User: What chemical problem does this site on the NIPSNAP family protein from Devosia ginsengisoli pose for a binder?

Advisor: It mixes charged and greasy surface. Arginines, acidic groups and nonpolar side chains lie close together across helices and strands, so a binder has to cover hydrocarbon without stranding charges away from water. All structures and binding outcomes here are computed predictions, not assay results.

User: The target sequence is MFVEQRVYTLKPGATPAFLDYYEQNGRAVQIGHLGNPVGYYSTEIGPLNQMVMSWYYASLDERTRKRQQLASDPEWMAYLKHAREWVTTQHTTILKPAPFFTEHLQAYIHRGRKS

The starting design, a 69-residue minibinder, is SEADERPGSPEKRELRAFIKARAQELLDASEGLDDMDYVEAVANWDLENLSLRDLRSIRRYLEFLKARQ

Modelled complex:
Amino acid sequence: MFVEQRVYTLKPGATPAFLDYYEQNGRAVQIGHLGNPVGYYSTEIGPLNQMVMSWYYASLDERTRKRQQLASDPEWMAYLKHAREWVTTQHTTILKPAPFFTEHLQAYIHRGRKS
Amino acid sequence: SEADERPGSPEKRELRAFIKARAQELLDASEGLDDMDYVEAVANWDLENLSLRDLRSIRRYLEFLKARQ
């Protein structure tokens, strides 16, 4: 299992507008393909203008299938066309949950996830 | 099915070489591509300890991204 952490650096002052745009236009379709994220955050103190999203996948094969479905959805394609205007950089990391955390993470994901 | 999980297997060597070459090609052509941060991560990833299944999955996704250019 993996957690993909995606960090978006936004234009100065753009975070509230980006979150509103995401909520109205991108969140539902993204969750519809990827499932519920394991985290949604913006920086309160530290590197400013960042949004952090964390996504769970059972395997890299599942990531490939889900991200292909998402990338092919016309609603998502329309969302991305405008969303790119807020984002200055993106960074992704593929994380492996610590052994002592896997049971709690799986319980959280199974509660909210279709197989 | 194909169970040659040795790091030196011919299929693993070919997959790792393909993945690195395709990831770099996508990065060089990068403007406007979706999910380019993942491609950058793959380009820097140590692929030696990945299973055949994981390597085939990464290749499949990079081929999908290439086709969308």

The first trial is p.Leu33Phe, at a binder loop residue with no steady target contact. Is it correct to say that this variant outperforms the starting design?

Advisor: No, predicted binding is on par. Phenylalanine finds no steady partner either, which probably explains the tie, although binder Asp37 loses its salt bridge to target Arg6. The starting design remains the incumbent, the best so far, and only an edit that improves on the incumbent is carried forward.

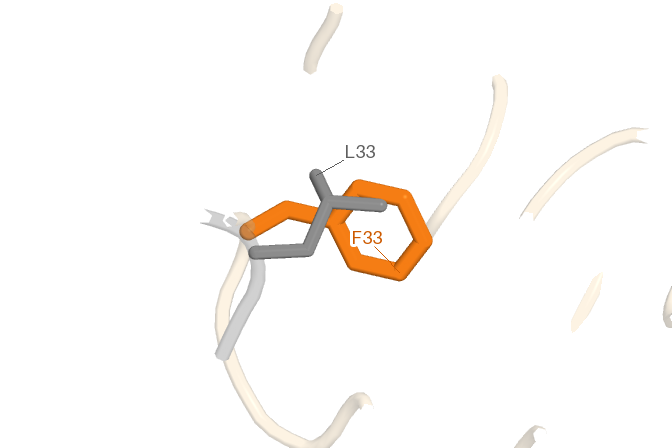
The p.Leu33Phe edit, with the old side chain gray and the new one orange; target residues, blue in close-ups, are too distant to appear here. Here and below, any dashes link polar atoms that lie close in one sampled model; the text goes by what most predictions agree on, which may be fewer bonds.

User: Binder Tyr38, in helix 2, rests against target Arg63. Is p.Tyr38Phe better, worse or the same?

Advisor: The same, by prediction. The ring still meets target Arg63, suggesting that the hydroxyl adds little here.

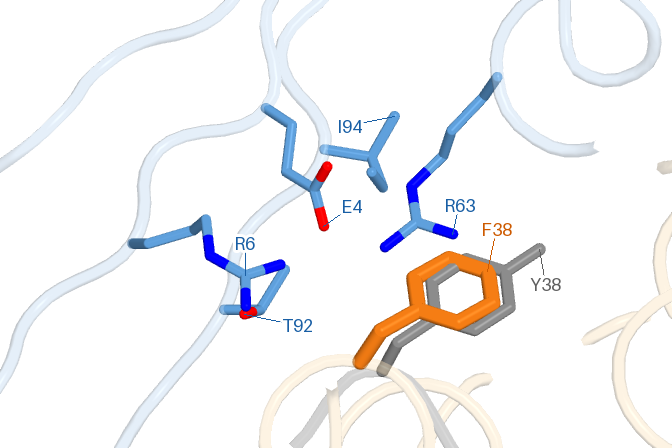
The p.Tyr38Phe edit beside target Glu4, Arg6, Arg63, Thr92 and Ile94.

User: Does p.Tyr38Trp, replacing that same ring against target Arg63, strengthen the binder's hold?

Advisor: Yes, modelled binding strengthens, and this becomes the incumbent. Binder Trp38 reaches target Glu4, Leu60 and Ile94 as well as Arg63, while binder Asp34 gains a salt bridge to target Arg67. In this design the broad indole may fit better between the target's helix and strands, though the added contacts need not be the cause.

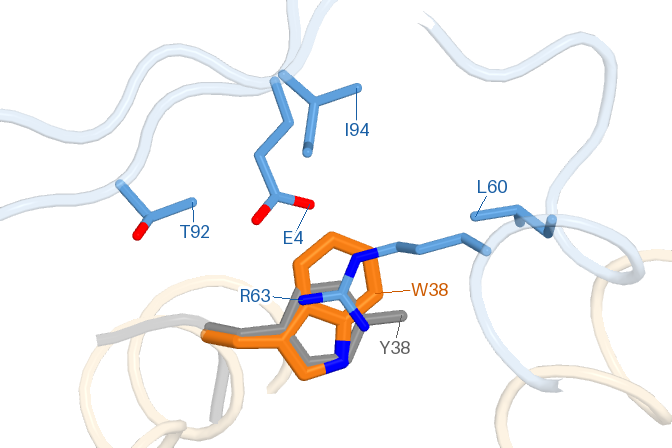
The p.Tyr38Trp edit among target Glu4, Leu60, Arg63, Thr92 and Ile94.

User: Binder Asp37, in helix 2, pairs with target Arg6, lies against Gln90, His91 and Thr92, and hydrogen-bonds to Gln90 and Thr92. Does p.Asp37Thr outperform the incumbent?

Advisor: No, it is expected to perform on par. Threonine touches target Gln90 and His91 and keeps a hydrogen bond to Thr92. The salt bridge disappears, so this charge seems dispensable.

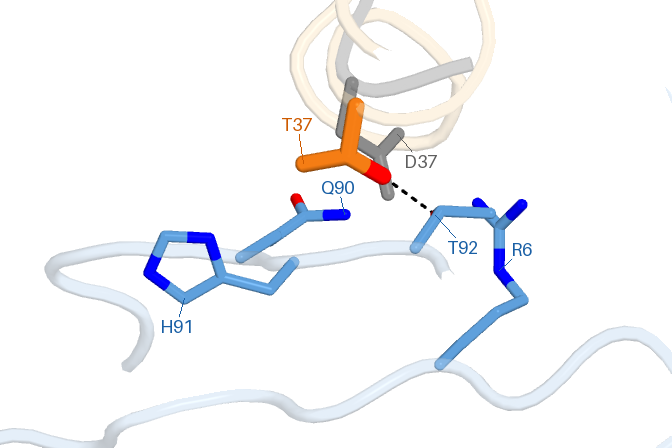
The p.Asp37Thr edit with target Arg6, Gln90, His91 and Thr92.

User: In helix 3, binder Phe64 covers target Gln68 and Ala71. How does p.Phe64Thr compare with the incumbent?

Advisor: Far worse in the predictions, which no longer place the binder reliably. Small, polar threonine probably cannot cover the stretch of target helix that the phenyl ring shields from water.

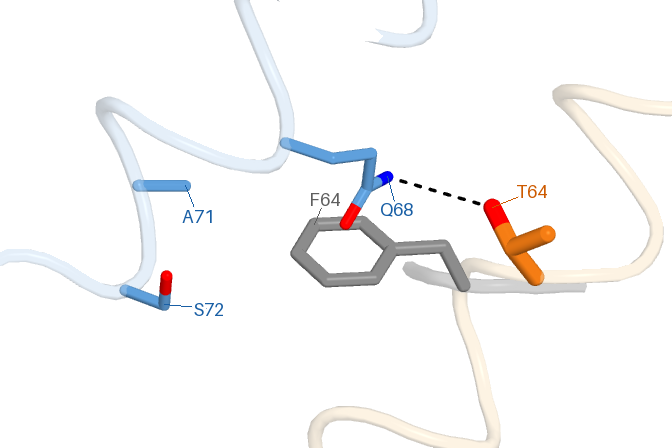
The p.Phe64Thr edit near target Gln68, Ala71 and Ser72.

User: Binder Ser57, also in helix 3, nestles against target Leu60 and Asp61, hydrogen-bonding to their backbones and to the Asp61 and Thr64 side chains. Does p.Ser57Tyr strengthen binding?

Advisor: No, predicted binding gets much weaker, and no trustworthy arrangement of the complex emerges. The helices approach closely here, so a bulky ring likely has nowhere to go.

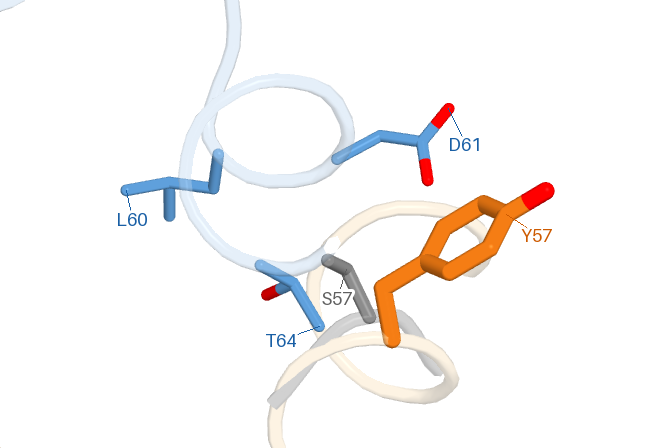
The p.Ser57Tyr edit with target Leu60, Asp61 and Thr64.

User: The binder's loop residue Asp35 forms salt bridges with target Arg6, Arg63 and Arg67, but sits near the like charge of Glu4. Is it fair to say that p.Asp35Ala outperforms the incumbent?

Advisor: No, it is predicted to underperform badly, with no dependable binding position. Alanine cannot balance the clustered arginines, and that loss apparently outweighs any relief from repulsion by target Glu4.

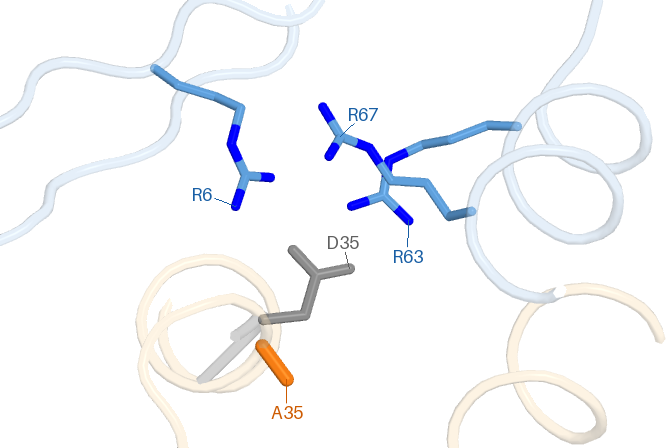
The p.Asp35Ala edit amid target Arg6, Arg63 and Arg67.

User: Binder Ala41, in helix 2, only grazes target Thr92. Is p.Ala41Leu better, worse or the same?

Advisor: Better, as computed, so Leu41 joins Trp38 in the incumbent. Leucine settles against target Thr92, although binder Trp38 loses contact with target Glu4. The longer nonpolar side chain plausibly fills space over the strand that a methyl group leaves open.

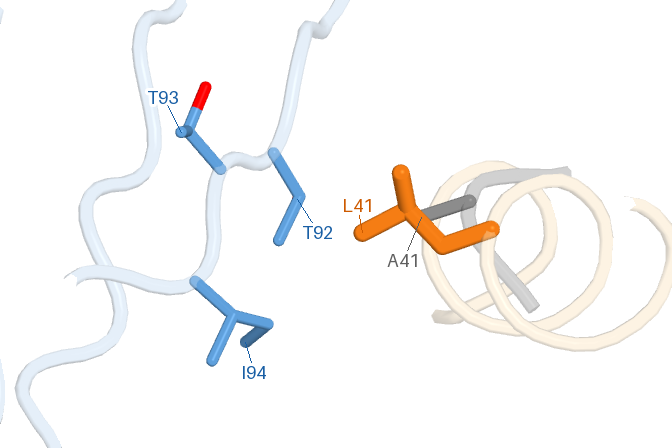
The p.Ala41Leu edit beside target Thr92, Thr93 and Ile94.

User: Binder Tyr61, in helix 3, lies along target Thr64, Arg67 and Gln68. Does p.Tyr61Glu tighten the hold?

Advisor: No, the modelled hold is far weaker, and the binder's placement becomes uncertain. An acid near an arginine can look attractive, but polar side chains also have hydrocarbon portions. The ring probably covers these in a way glutamate cannot.

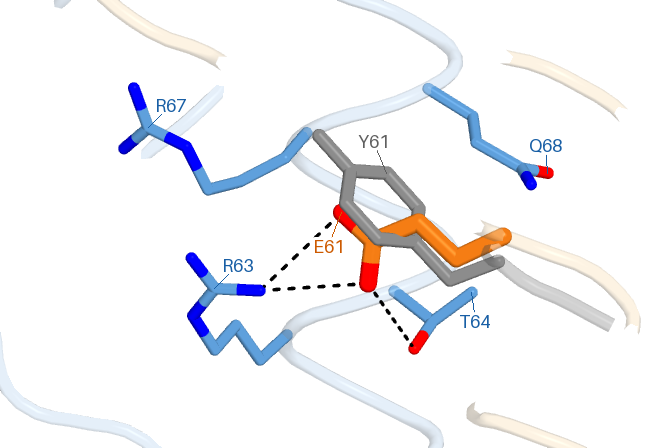
The p.Tyr61Glu edit with target Arg63, Thr64, Arg67 and Gln68.

User: Binder Asp54, in helix 3, touches target Leu60. Does p.Asp54Tyr beat the incumbent?

Advisor: No, its predicted binding falls far short. Tyrosine touches target Ser59 as well as Leu60, and binder Asp37 picks up target His91, but binder Asp35 loses its salt bridge to target Arg67. The ring may shift the binder unfavorably, or the lost negative charge may matter.

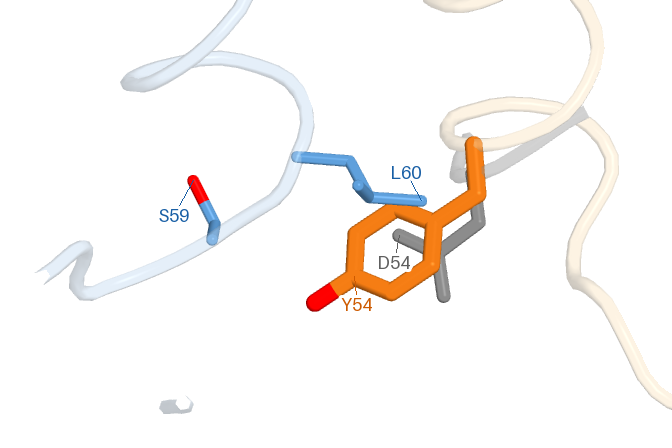
The p.Asp54Tyr edit next to target Ser59 and Leu60.

User: Binder Ser57 hydrogen-bonds to target Thr64 and the backbones of Leu60 and Asp61. Where does p.Ser57Ala stand against the incumbent?

Advisor: About level in the predictions, so serine stays. Alanine loses the hydroxyl's bonds but still fits against target Leu60 and Asp61, and its backbone still bonds to Thr64. Binder Asp34 also gains a salt bridge to target Arg6. Taken with the tyrosine result, this suggests that small size matters more than the hydroxyl.

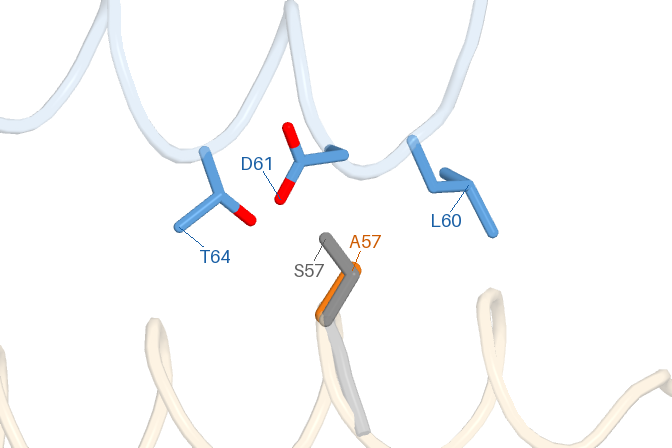
The p.Ser57Ala edit beside target Leu60, Asp61 and Thr64.

User: Does p.Asp54His, at the binder aspartate resting on target Leu60, strengthen binding?

Advisor: No, binding is expected to weaken greatly. Histidine still touches target Leu60, so the contacts do not explain the drop. Both replacements tried here add a ring and remove a negative charge, and either change could be responsible.

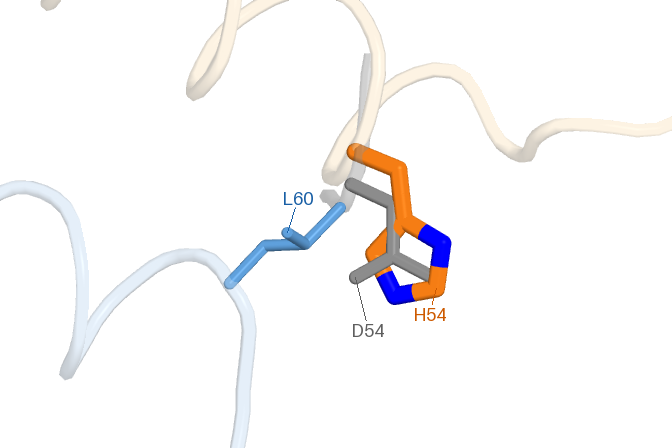
The p.Asp54His edit with target Leu60.

User: Back at binder Phe64, over target Gln68 and Ala71, is it correct that p.Phe64Leu outperforms the incumbent?

Advisor: No, it underperforms by a wide margin in the predictions, leaving no reliable docked structure. Since leucine is nonpolar and fares as poorly as threonine, the position probably needs the ring's size or flat shape.

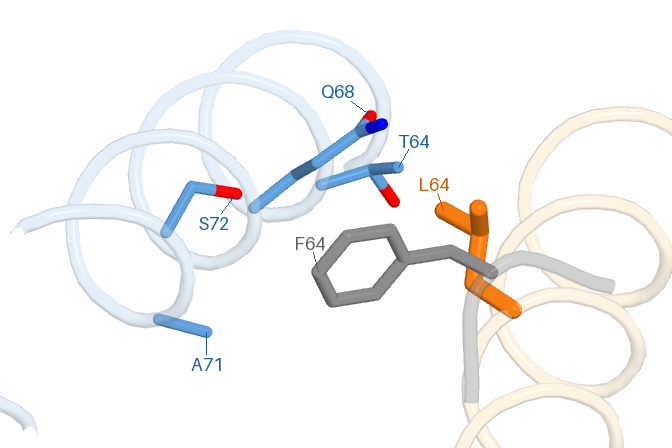
The p.Phe64Leu edit near target Thr64, Gln68, Ala71 and Ser72.

User: Binder Trp38 now contacts target Leu60, Arg63 and Ile94. With binder Leu41 present, is the reversion p.Trp38Tyr better, worse or the same?

Advisor: Worse, as modelled. Tyrosine reaches only target Arg63, and binder Asp35 loses its salt bridge to target Arg67. This agrees with the earlier comparison of these two residues, and part of the effect may pass through the binder's neighboring acidic loop.

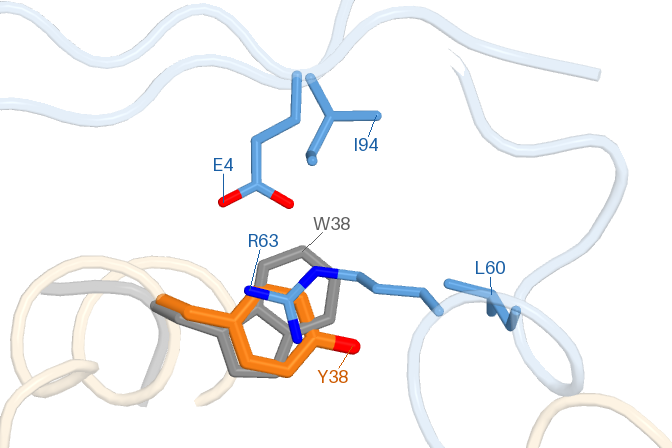
The p.Trp38Tyr edit among target Glu4, Leu60, Arg63 and Ile94.

User: Binder Arg68, in helix 3, leans on target Ala71 and hydrogen-bonds to its backbone. Does p.Arg68Lys improve the hold?

Advisor: No, predicted binding stays roughly where it is. Lysine makes the same contacts, so either long, positive hydrogen-bond donor seems to serve.

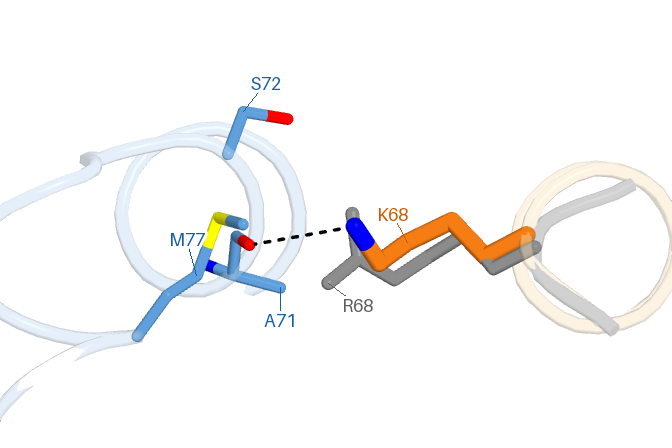
The p.Arg68Lys edit with target Ala71, Ser72 and Met77.

User: Binder Asp37 now sits against target Gln90 and Thr92 and hydrogen-bonds to both. Does p.Asp37Gly outperform the incumbent?

Advisor: Yes, it is predicted to bind better, and Gly37 is carried forward. Its backbone hydrogen-bonds to target Gln90, and binder Leu41 gains contact with target Ile94. Glycine usually costs helix stability, but removing the side chain may let helix 2 settle against the strand more comfortably than aspartate or threonine allows.

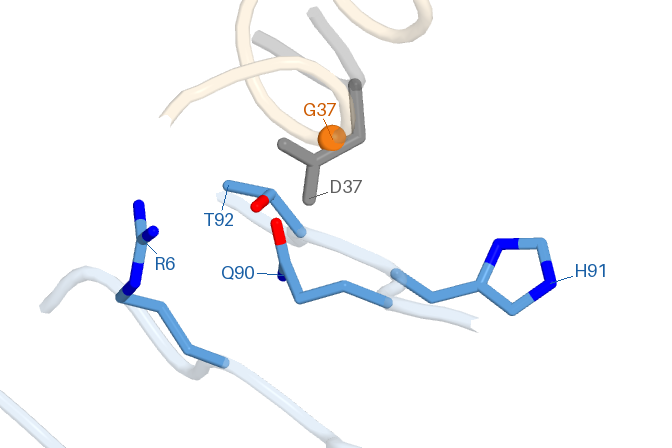
The p.Asp37Gly edit beside target Arg6, Gln90, His91 and Thr92.

User: Binder Met36, in helix 2, just brushes target Gln90. Is p.Met36Arg better, worse or the same?

Advisor: The same, as computed. Arginine also only skims target Gln90, so the position is probably peripheral. Binder Ser57 loses its hydrogen bond to the target's Asp61 backbone at no evident cost.

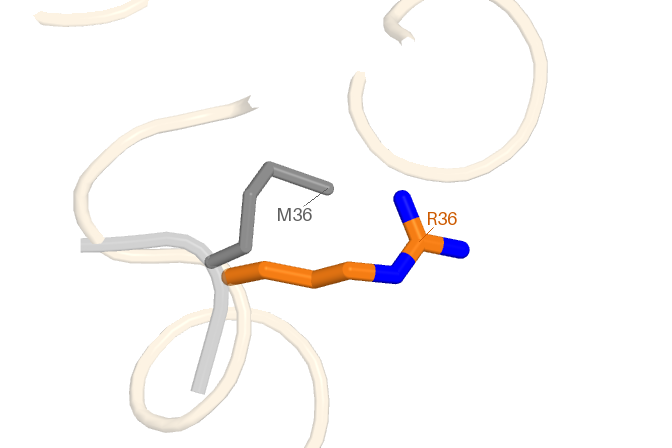
The p.Met36Arg edit, with no target residue near enough to draw.

User: Binder Trp38 still spans target Leu60, Arg63 and Ile94. Does p.Trp38Phe strengthen binding?

Advisor: No, expected binding is about unchanged, and tryptophan stays. Phenylalanine touches only target Arg63, just as tyrosine does, so its contacts do not explain the tie. Binder Gly37 may make the position more tolerant, but no trial isolates that.

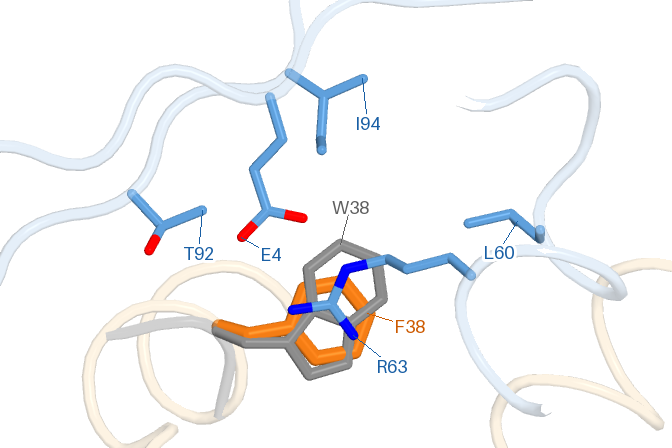
The p.Trp38Phe edit among target Glu4, Leu60, Arg63, Thr92 and Ile94.

User: Which design is best overall?

Advisor: The one carrying p.Asp37Gly + p.Tyr38Trp + p.Ala41Leu, all in helix 2. It is predicted to bind far better than the start, with a confidently modelled interface.

Its sequence is SEADERPGSPEKRELRAFIKARAQELLDASEGLDDMGWVELVANWDLENLSLRDLRSIRRYLEFLKARQ

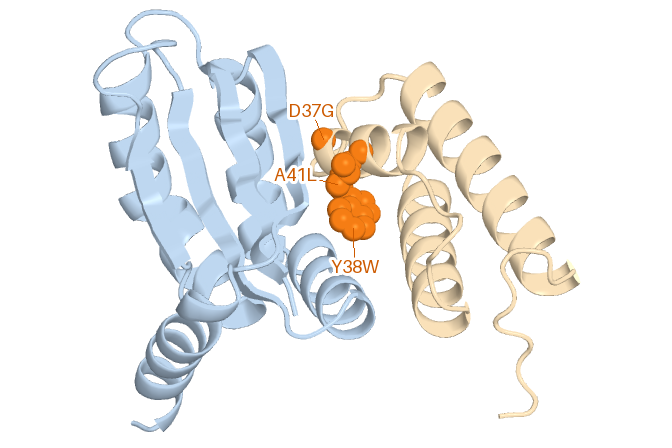
The whole final complex, with the target pale blue, the binder pale orange and the side chains that differ from the start as orange spheres.

User: What does this target want from a binder?

Advisor: The predictions favor an acidic loop facing the target's arginines. Binder Asp35 pairs with target Arg6, Arg63 and Arg67, supported by binder Asp34.

Along binder helix 3, they favor aromatic rings at Tyr61 and Phe64 to cover the target helix from Thr64 to Ala71. They also favor aspartate at binder position 54 and a small residue, serine or alanine, at 57, while 68 accepts arginine or lysine.

In binder helix 2, they favor glycine at 37 beside target Gln90, leucine at 41 over target Ile94, and tryptophan at 38, where phenylalanine does about as well in the final design. The edits tried at binder positions 33 and 36 make little difference.

The changes to avoid, by these predictions, are removing the binder's charge at 35, putting tyrosine or histidine at 54, crowding 57, giving up the rings at 61 and 64, and returning to tyrosine at 38.